The starting design was a 124-residue nanobody set against a largely helical patch of a DnaA N-terminal domain-containing protein from an unclassified Methylobacterium.

Target sequence: MHVDESVSGGGGSGGGNGSTEAAAAWGRVKRRLRAELGEDVFASWFARLELDCVVGGTARLTVPTRFLKSWIESHYLDRVLNTFKAEVEEIGRIEVGVRGTTAPVRPTRSRRHASLTLS

Starting nanobody: DVQLVESGGGLVQPGGSLRLSCAYSGSISGDYTMDWYRQAPGKERELVAGIMVRADSAADSTNYADSVKGRFTISRDSAKNTVYLQMNSLKPEDTAVYYCNAKVDVDDEVYPYWGQGTQVTVSS

Predicted structure:
Amino acid sequence: MHVDESVSGGGGSGGGNGSTEAAAAWGRVKRRLRAELGEDVFASWFARLELDCVVGGTARLTVPTRFLKSWIESHYLDRVLNTFKAEVEEIGRIEVGVRGTTAPVRPTRSRRHASLTLS
Amino acid sequence: DVQLVESGGGLVQPGGSLRLSCAYSGSISGDYTMDWYRQAPGKERELVAGIMVRADSAADSTNYADSVKGRFTISRDSAKNTVYLQMNSLKPEDTAVYYCNAKVDVDDEVYPYWGQGTQVTVSS
Repeated sequence: MHVDESVSGGGGSGGGNGSTEAAAAWGRVKRRLRAELGEDVFASWFARLELDCVVGGTARLTVPTRFLKSWIESHYLDRVLNTFKAEVEEIGRIEVGVRGTTAPVRPTRSRRHASLTLS
Repeated sequence: DVQLVESGGGLVQPGGSLRLSCAYSGSISGDYTMDWYRQAPGKERELVAGIMVRADSAADSTNYADSVKGRFTISRDSAKNTVYLQMNSLKPEDTAVYYCNAKVDVDDEVYPYWGQGTQVTVSS
């Protein structure tokens, strides 16, 4: 059992090893949140929570609306952080952003209305 | 331009009940949340309960601090523009000023509003 774990991706990989591991762990984090909080809570707040990236120990998550962002930040931020840390120890911070159909980020030319309004 | 007025606080014996009201004025046509916070003297403000109301007709969503689950219930009456906190089985440690907090979505911005607070005292 301890003999050999085929480590796909290889040890000692440079650049983004933590982020790659965190991305692979996100499915496990959501499974743990579902188990701990129950299906109703999970379906209500976390099914639409997605991992965007991990940079410098910060996991950036996204939701579709500002009110979901505000709700998660006020009510569940510590729970999400602690669950993520249990899977990926290097995660020390969670940030929640809002997804939109905003224009792709170009070098600062056409970001008008990019962050505006679902309503 | 939402104004919040809390009411329903007062003195009560341990084991008693109170119902707090948070009436809001102004027009809210989008998504909003209403949370109750409390702050005891010398302590940090803490979340007690919250309700998210979505304009797209999704069911309301509620959450409670562990210390009040099973004893407190948040609800709303949209016809009266009021959110309630029913507090049952009150304990001395529930003594605090209770604040209503609204967060309202207006054109992709979230605007917070706070009431003045209402005192709840649970004393033996």

All structures and binding outcomes here came from computation, not measurement. Residues are numbered sequentially along each chain, not by an antibody scheme.

The nanobody's three CDR loops converged on target F67 through D31, T33, M52 and D105, with T33 and M52 also meeting target W71. Binder D35, L47 and N63 gathered around target H75, while D108 and V110 lay against target R66.

Each candidate was made from the best design so far, called the reference. Its mutations were carried forward only if it scored above that reference.

## Candidate 1: D31F+I51L+V104F

Binder D31 rested on target F67, I51 grazed target W71, and V104 had no steady partner. The candidate was predicted to bind worse. It could not be placed reliably on the target, and no single mutation can be blamed.

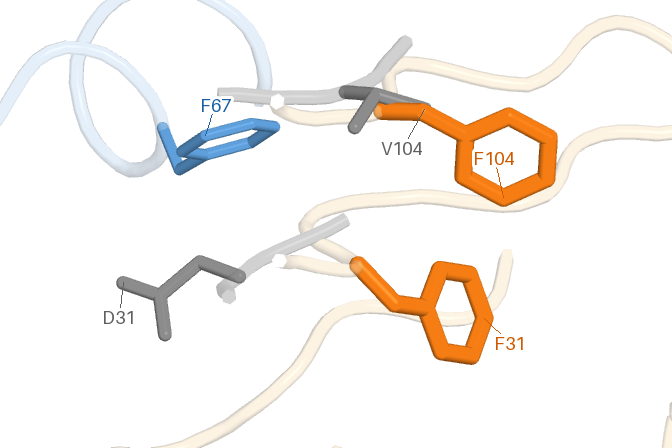
D31F and V104F laid onto the earlier pose near target F67, with old side chains gray, new ones orange and target residues blue. Each close-up shows one of several predicted models, with close polar atoms joined by dashes; the text goes by what most predictions agree on, which may be fewer bonds.

## Candidate 2: D105A

In CDR3, D105 lay against target F67. Alanine scored about level with the reference. It kept that contact, while binder R54 gained a contact and S61 a hydrogen bond with target W45. The acidic group seemed dispensable in this pose.

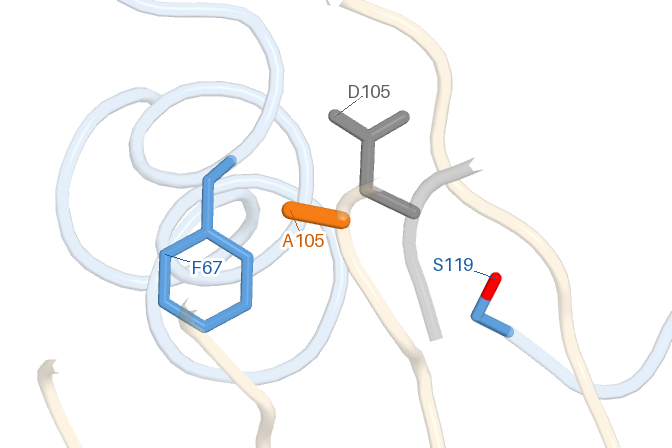
D105A with target F67 and S119.

## Candidate 3: K103I

CDR3's K103 only brushed target F67, S70 and S74. With isoleucine there, the design scored below the reference and had no dependable pose. Such light contacts do not explain the loss.

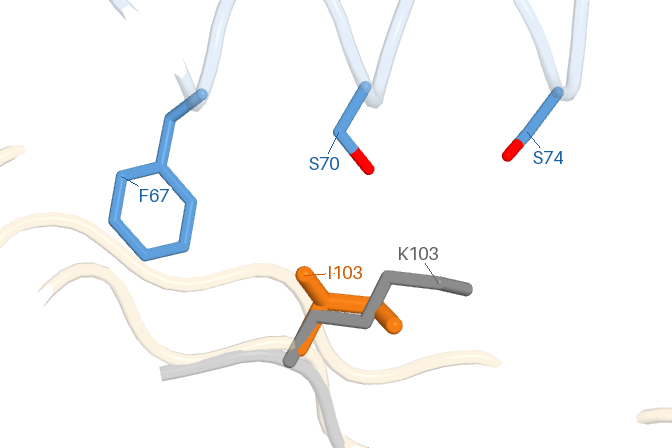
K103I laid onto the earlier pose, with target F67, S70 and S74.

## Candidate 4: Y32L+G50T+D105I

Binder Y32 skimmed target F67, G50 sat at the edge of target W71 and H75, and D105 leaned on F67. Predicted binding was worse, and the placement became uncertain. Threonine may have crowded the space glycine left open, but that mutation was not tested alone.

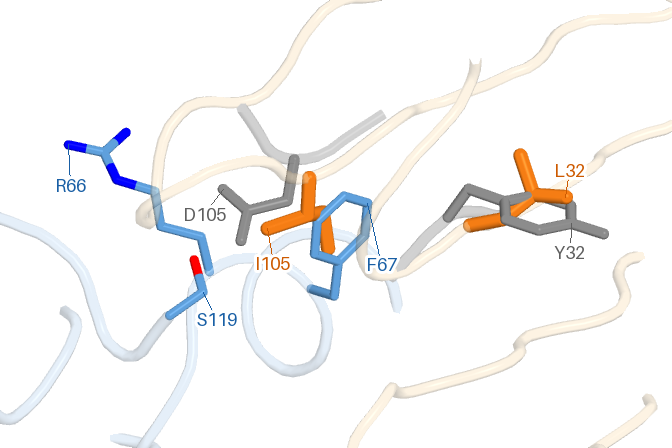
D105I and Y32L laid onto the earlier pose, with target R66, F67 and S119.

## Candidate 5: D31W+D105F+E109G

Three acidic binder residues were replaced: D31 and D105 beside target F67, and E109, which just reached target R66. The combination scored below the reference. No reliable pose emerged, leaving added bulk, lost charge and a looser CDR3 all possible causes.

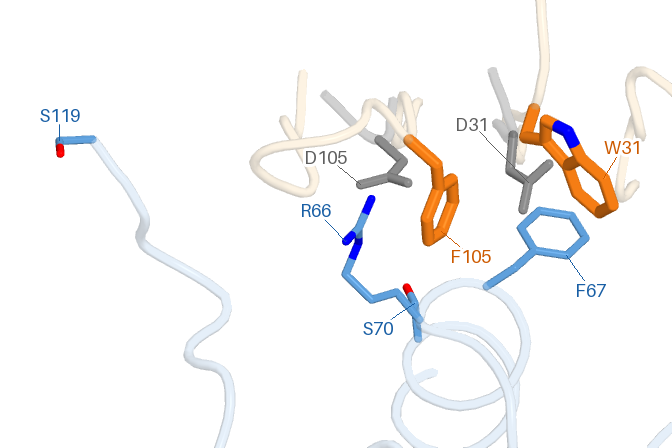
D105F and D31W with target R66, F67, S70 and S119.

## Candidate 6: G26S+G30M+A59T

G26 and G30 in CDR1 and A59 in CDR2 had no consistent contact with the target. This candidate was predicted to bind better and became the reference.

The new side chains made no steady contacts either, but the pose shifted, bringing binder D35 snugly against target H75 and binder V110 onto target F67. Replacing flexible glycines may have helped indirectly by shaping CDR1.

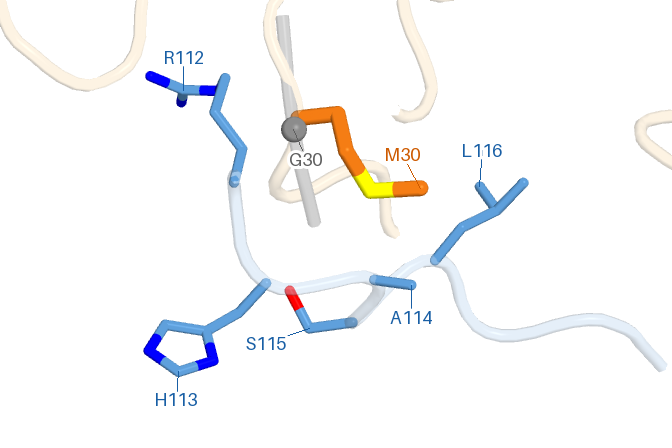
G30M with target R112, H113, A114, S115 and L116, the old binder laid onto the new pose.

## Candidate 7: M52L

M52 in CDR2 nestled among target W45, F67 and W71. Leucine scored below the new reference. It touched the same rings, although the nanobody moved and its M30 met target L118. Flexible, unbranched methionine probably fits this aromatic cluster more comfortably.

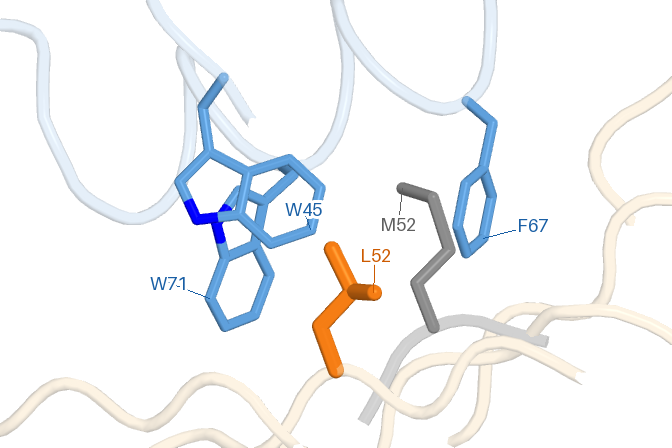
M52L with target W45, F67 and W71.

## Candidate 8: S26G

Binder S26, which had no regular target partner, reverted to glycine. The reversal was predicted to bind worse. Glycine also lacked steady contacts, yet the pose changed. This single mutation suggests that serine contributed to the earlier gain, perhaps by restraining CDR1.

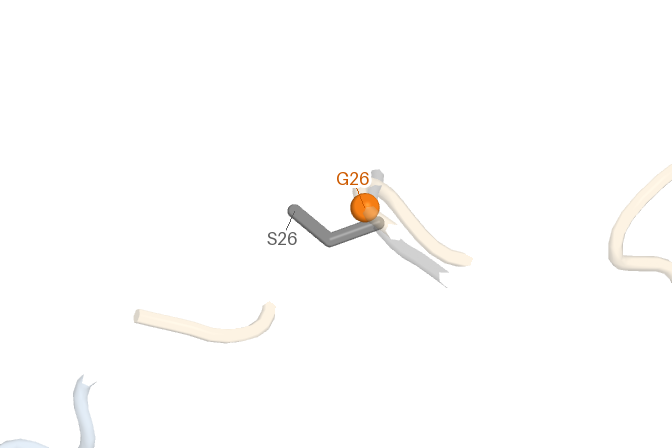
S26G, the old binder laid onto the new pose, with no target residue close enough to draw.

## Candidate 9: S29R

S29 was another CDR1 residue without a lasting target contact. Arginine left predicted binding essentially unchanged. The pose shifted, but the longer, charged side chain found no steady partner.

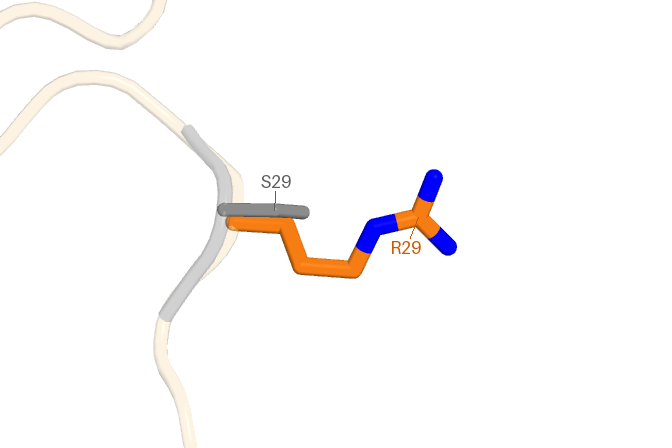
S29R, the old binder laid onto the new pose, with no target residue within drawing range.

## Candidate 10: V110Y

V110 in CDR3 sat against target R66 and F67. Tyrosine scored far below the reference, with no trustworthy placement of the nanobody. A large ring probably could not fit where compact valine had.

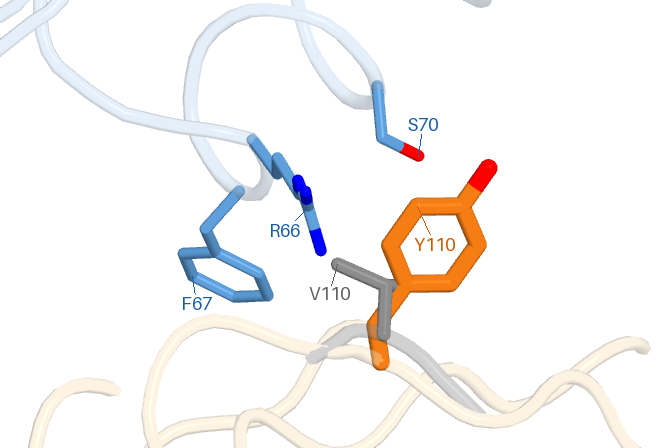
V110Y laid onto the earlier pose, with target R66, F67 and S70.

## Candidate 11: K103M

Binder K103, still only in glancing contact with target F67, S70 and S74, became methionine. The design was predicted to bind far worse, and its pose was unresolved. Both branched and unbranched hydrophobic replacements had now lost ground, suggesting that lysine's charged tip mattered, though its target contacts do not show why.

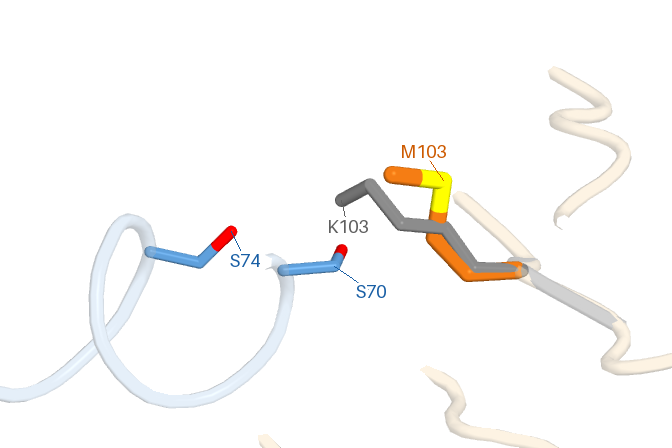
K103M laid onto the earlier pose, with target S70 and S74.

## Candidate 12: S29N

Asparagine replaced binder S29, which lay outside the steady interface. The result was roughly a tie with the reference. As with arginine, the pose moved without a stable contact forming here, so the position appeared tolerant of polar substitutions.

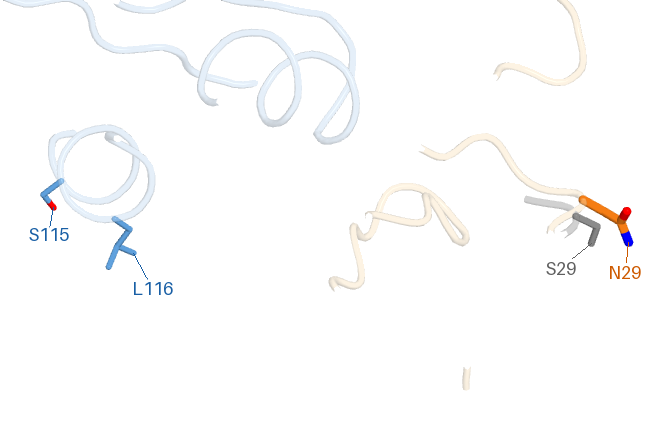
S29N with target S115 and L116.

## Candidate 13: S26L+S27T+T33I

Of these CDR1 residues, only T33 consistently engaged the target, at F67 and W71. Together the mutations scored below the reference. Isoleucine retained both contacts, but the nanobody shifted and its E109 lost a salt bridge to target R66. That loss may have mattered, though it cannot be traced to one mutation.

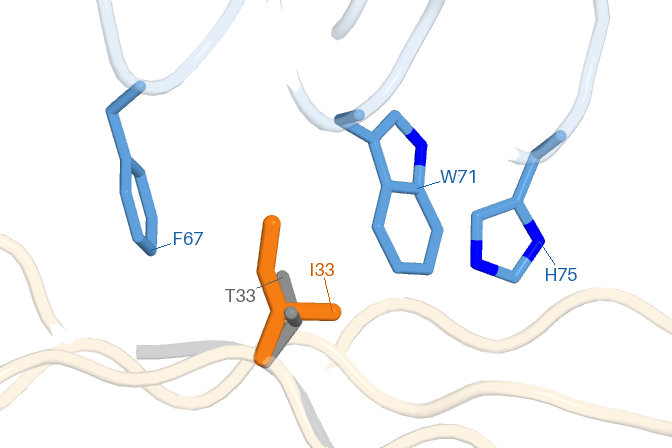
T33I with target F67, W71 and H75, the old binder laid onto the new pose.

## Candidate 14: D105A

Binder D105, still against target F67, was again changed to alanine, now alongside G26S+G30M+A59T. This time it was predicted to bind worse.

Alanine still touched F67, and in the shifted pose binder D108 gained a backbone hydrogen bond to target R66. Those contacts do not account for the decline, but the comparison shows that a mutation's effect can depend on its background.

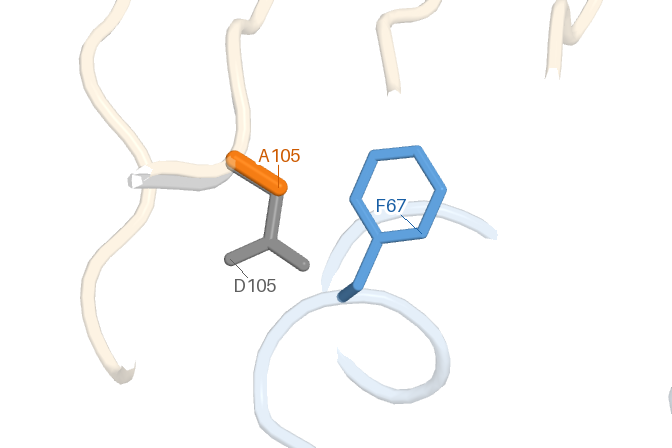
D105A with target F67, the old binder laid onto the new pose.

## Candidate 15: R54M

R54 in CDR2 rested on target W45, and in the starting design it had been near the positively charged target R48. Methionine scored far above the reference and was carried forward.

As the pose adjusted, binder M54 settled onto target F67 and M52 reached target L68, while S61 stopped resting against target W45. The mutation probably relieved charge repulsion while supplying a hydrophobic side chain suited to the F67 ring.

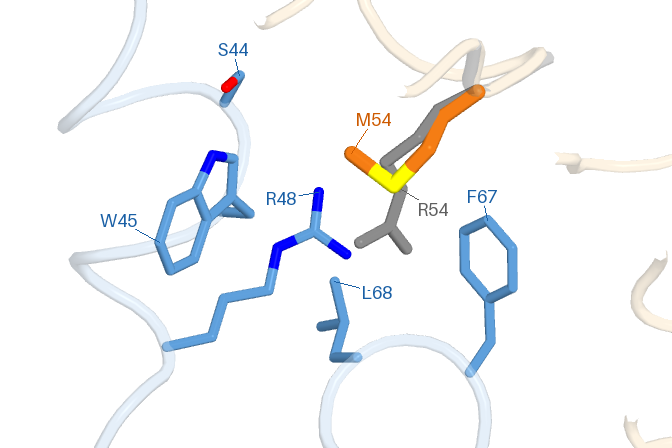
R54M with target S44, W45, R48, F67 and L68, the old binder laid onto the new pose.

## Candidate 16: S26N+D31V+D105G

In the updated reference, binder S26 grazed target L118, while D31 and D105 both contacted target F67. This trio was predicted to bind far worse and yielded no convincing pose. Disturbing two neighbors of F67 at once is a plausible cause, although the individual effects cannot be separated.

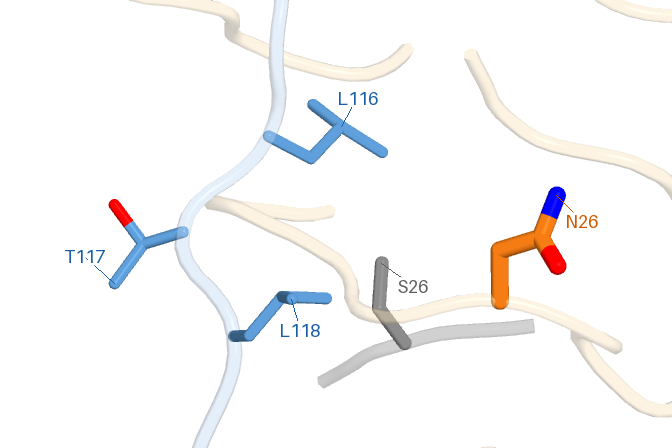
S26N laid onto the earlier pose, with target L116, T117 and L118.

## The final design and what the predictions favor

The best design was candidate 15, carrying G26S+G30M+R54M+A59T. It was predicted to bind far better than the start, with a confidently modelled interface.

Final nanobody: DVQLVESGGGLVQPGGSLRLSCAYSSSISMDYTMDWYRQAPGKERELVAGIMVMADSATDSTNYADSVKGRFTISRDSAKNTVYLQMNSLKPEDTAVYYCNAKVDVDDEVYPYWGQGTQVTVSS

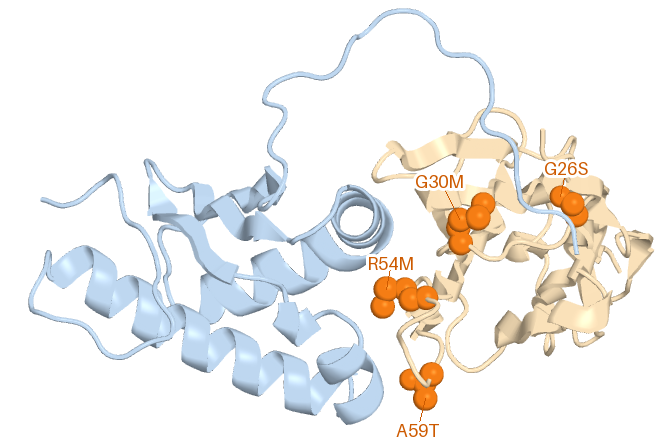
The final complex, with the target pale blue, the binder pale orange and side chains that differ from the start shown as orange spheres.

The predictions favor flexible hydrophobic side chains over the target's W45, F67, L68 and W71. Binder M52 spanned that patch, and M54 joined D31, T33, D105 and V110 around F67. Polar binder residues held the margins: D35 hydrogen-bonded to target H75, N63 to target H75 and R79, and S61 to target S44 and W45. Binder L47 also rested on H75, and acidic E109 paired with target R66.

They also favor keeping binder S26 and K103 despite their sparse contacts, along with D105 in the improved background, while position 29 allowed some freedom. The choices to avoid on the binder are arginine at 54 near target R48, leucine at 52, a bulky ring at 110, glycine at 26 and hydrophobic replacements for K103.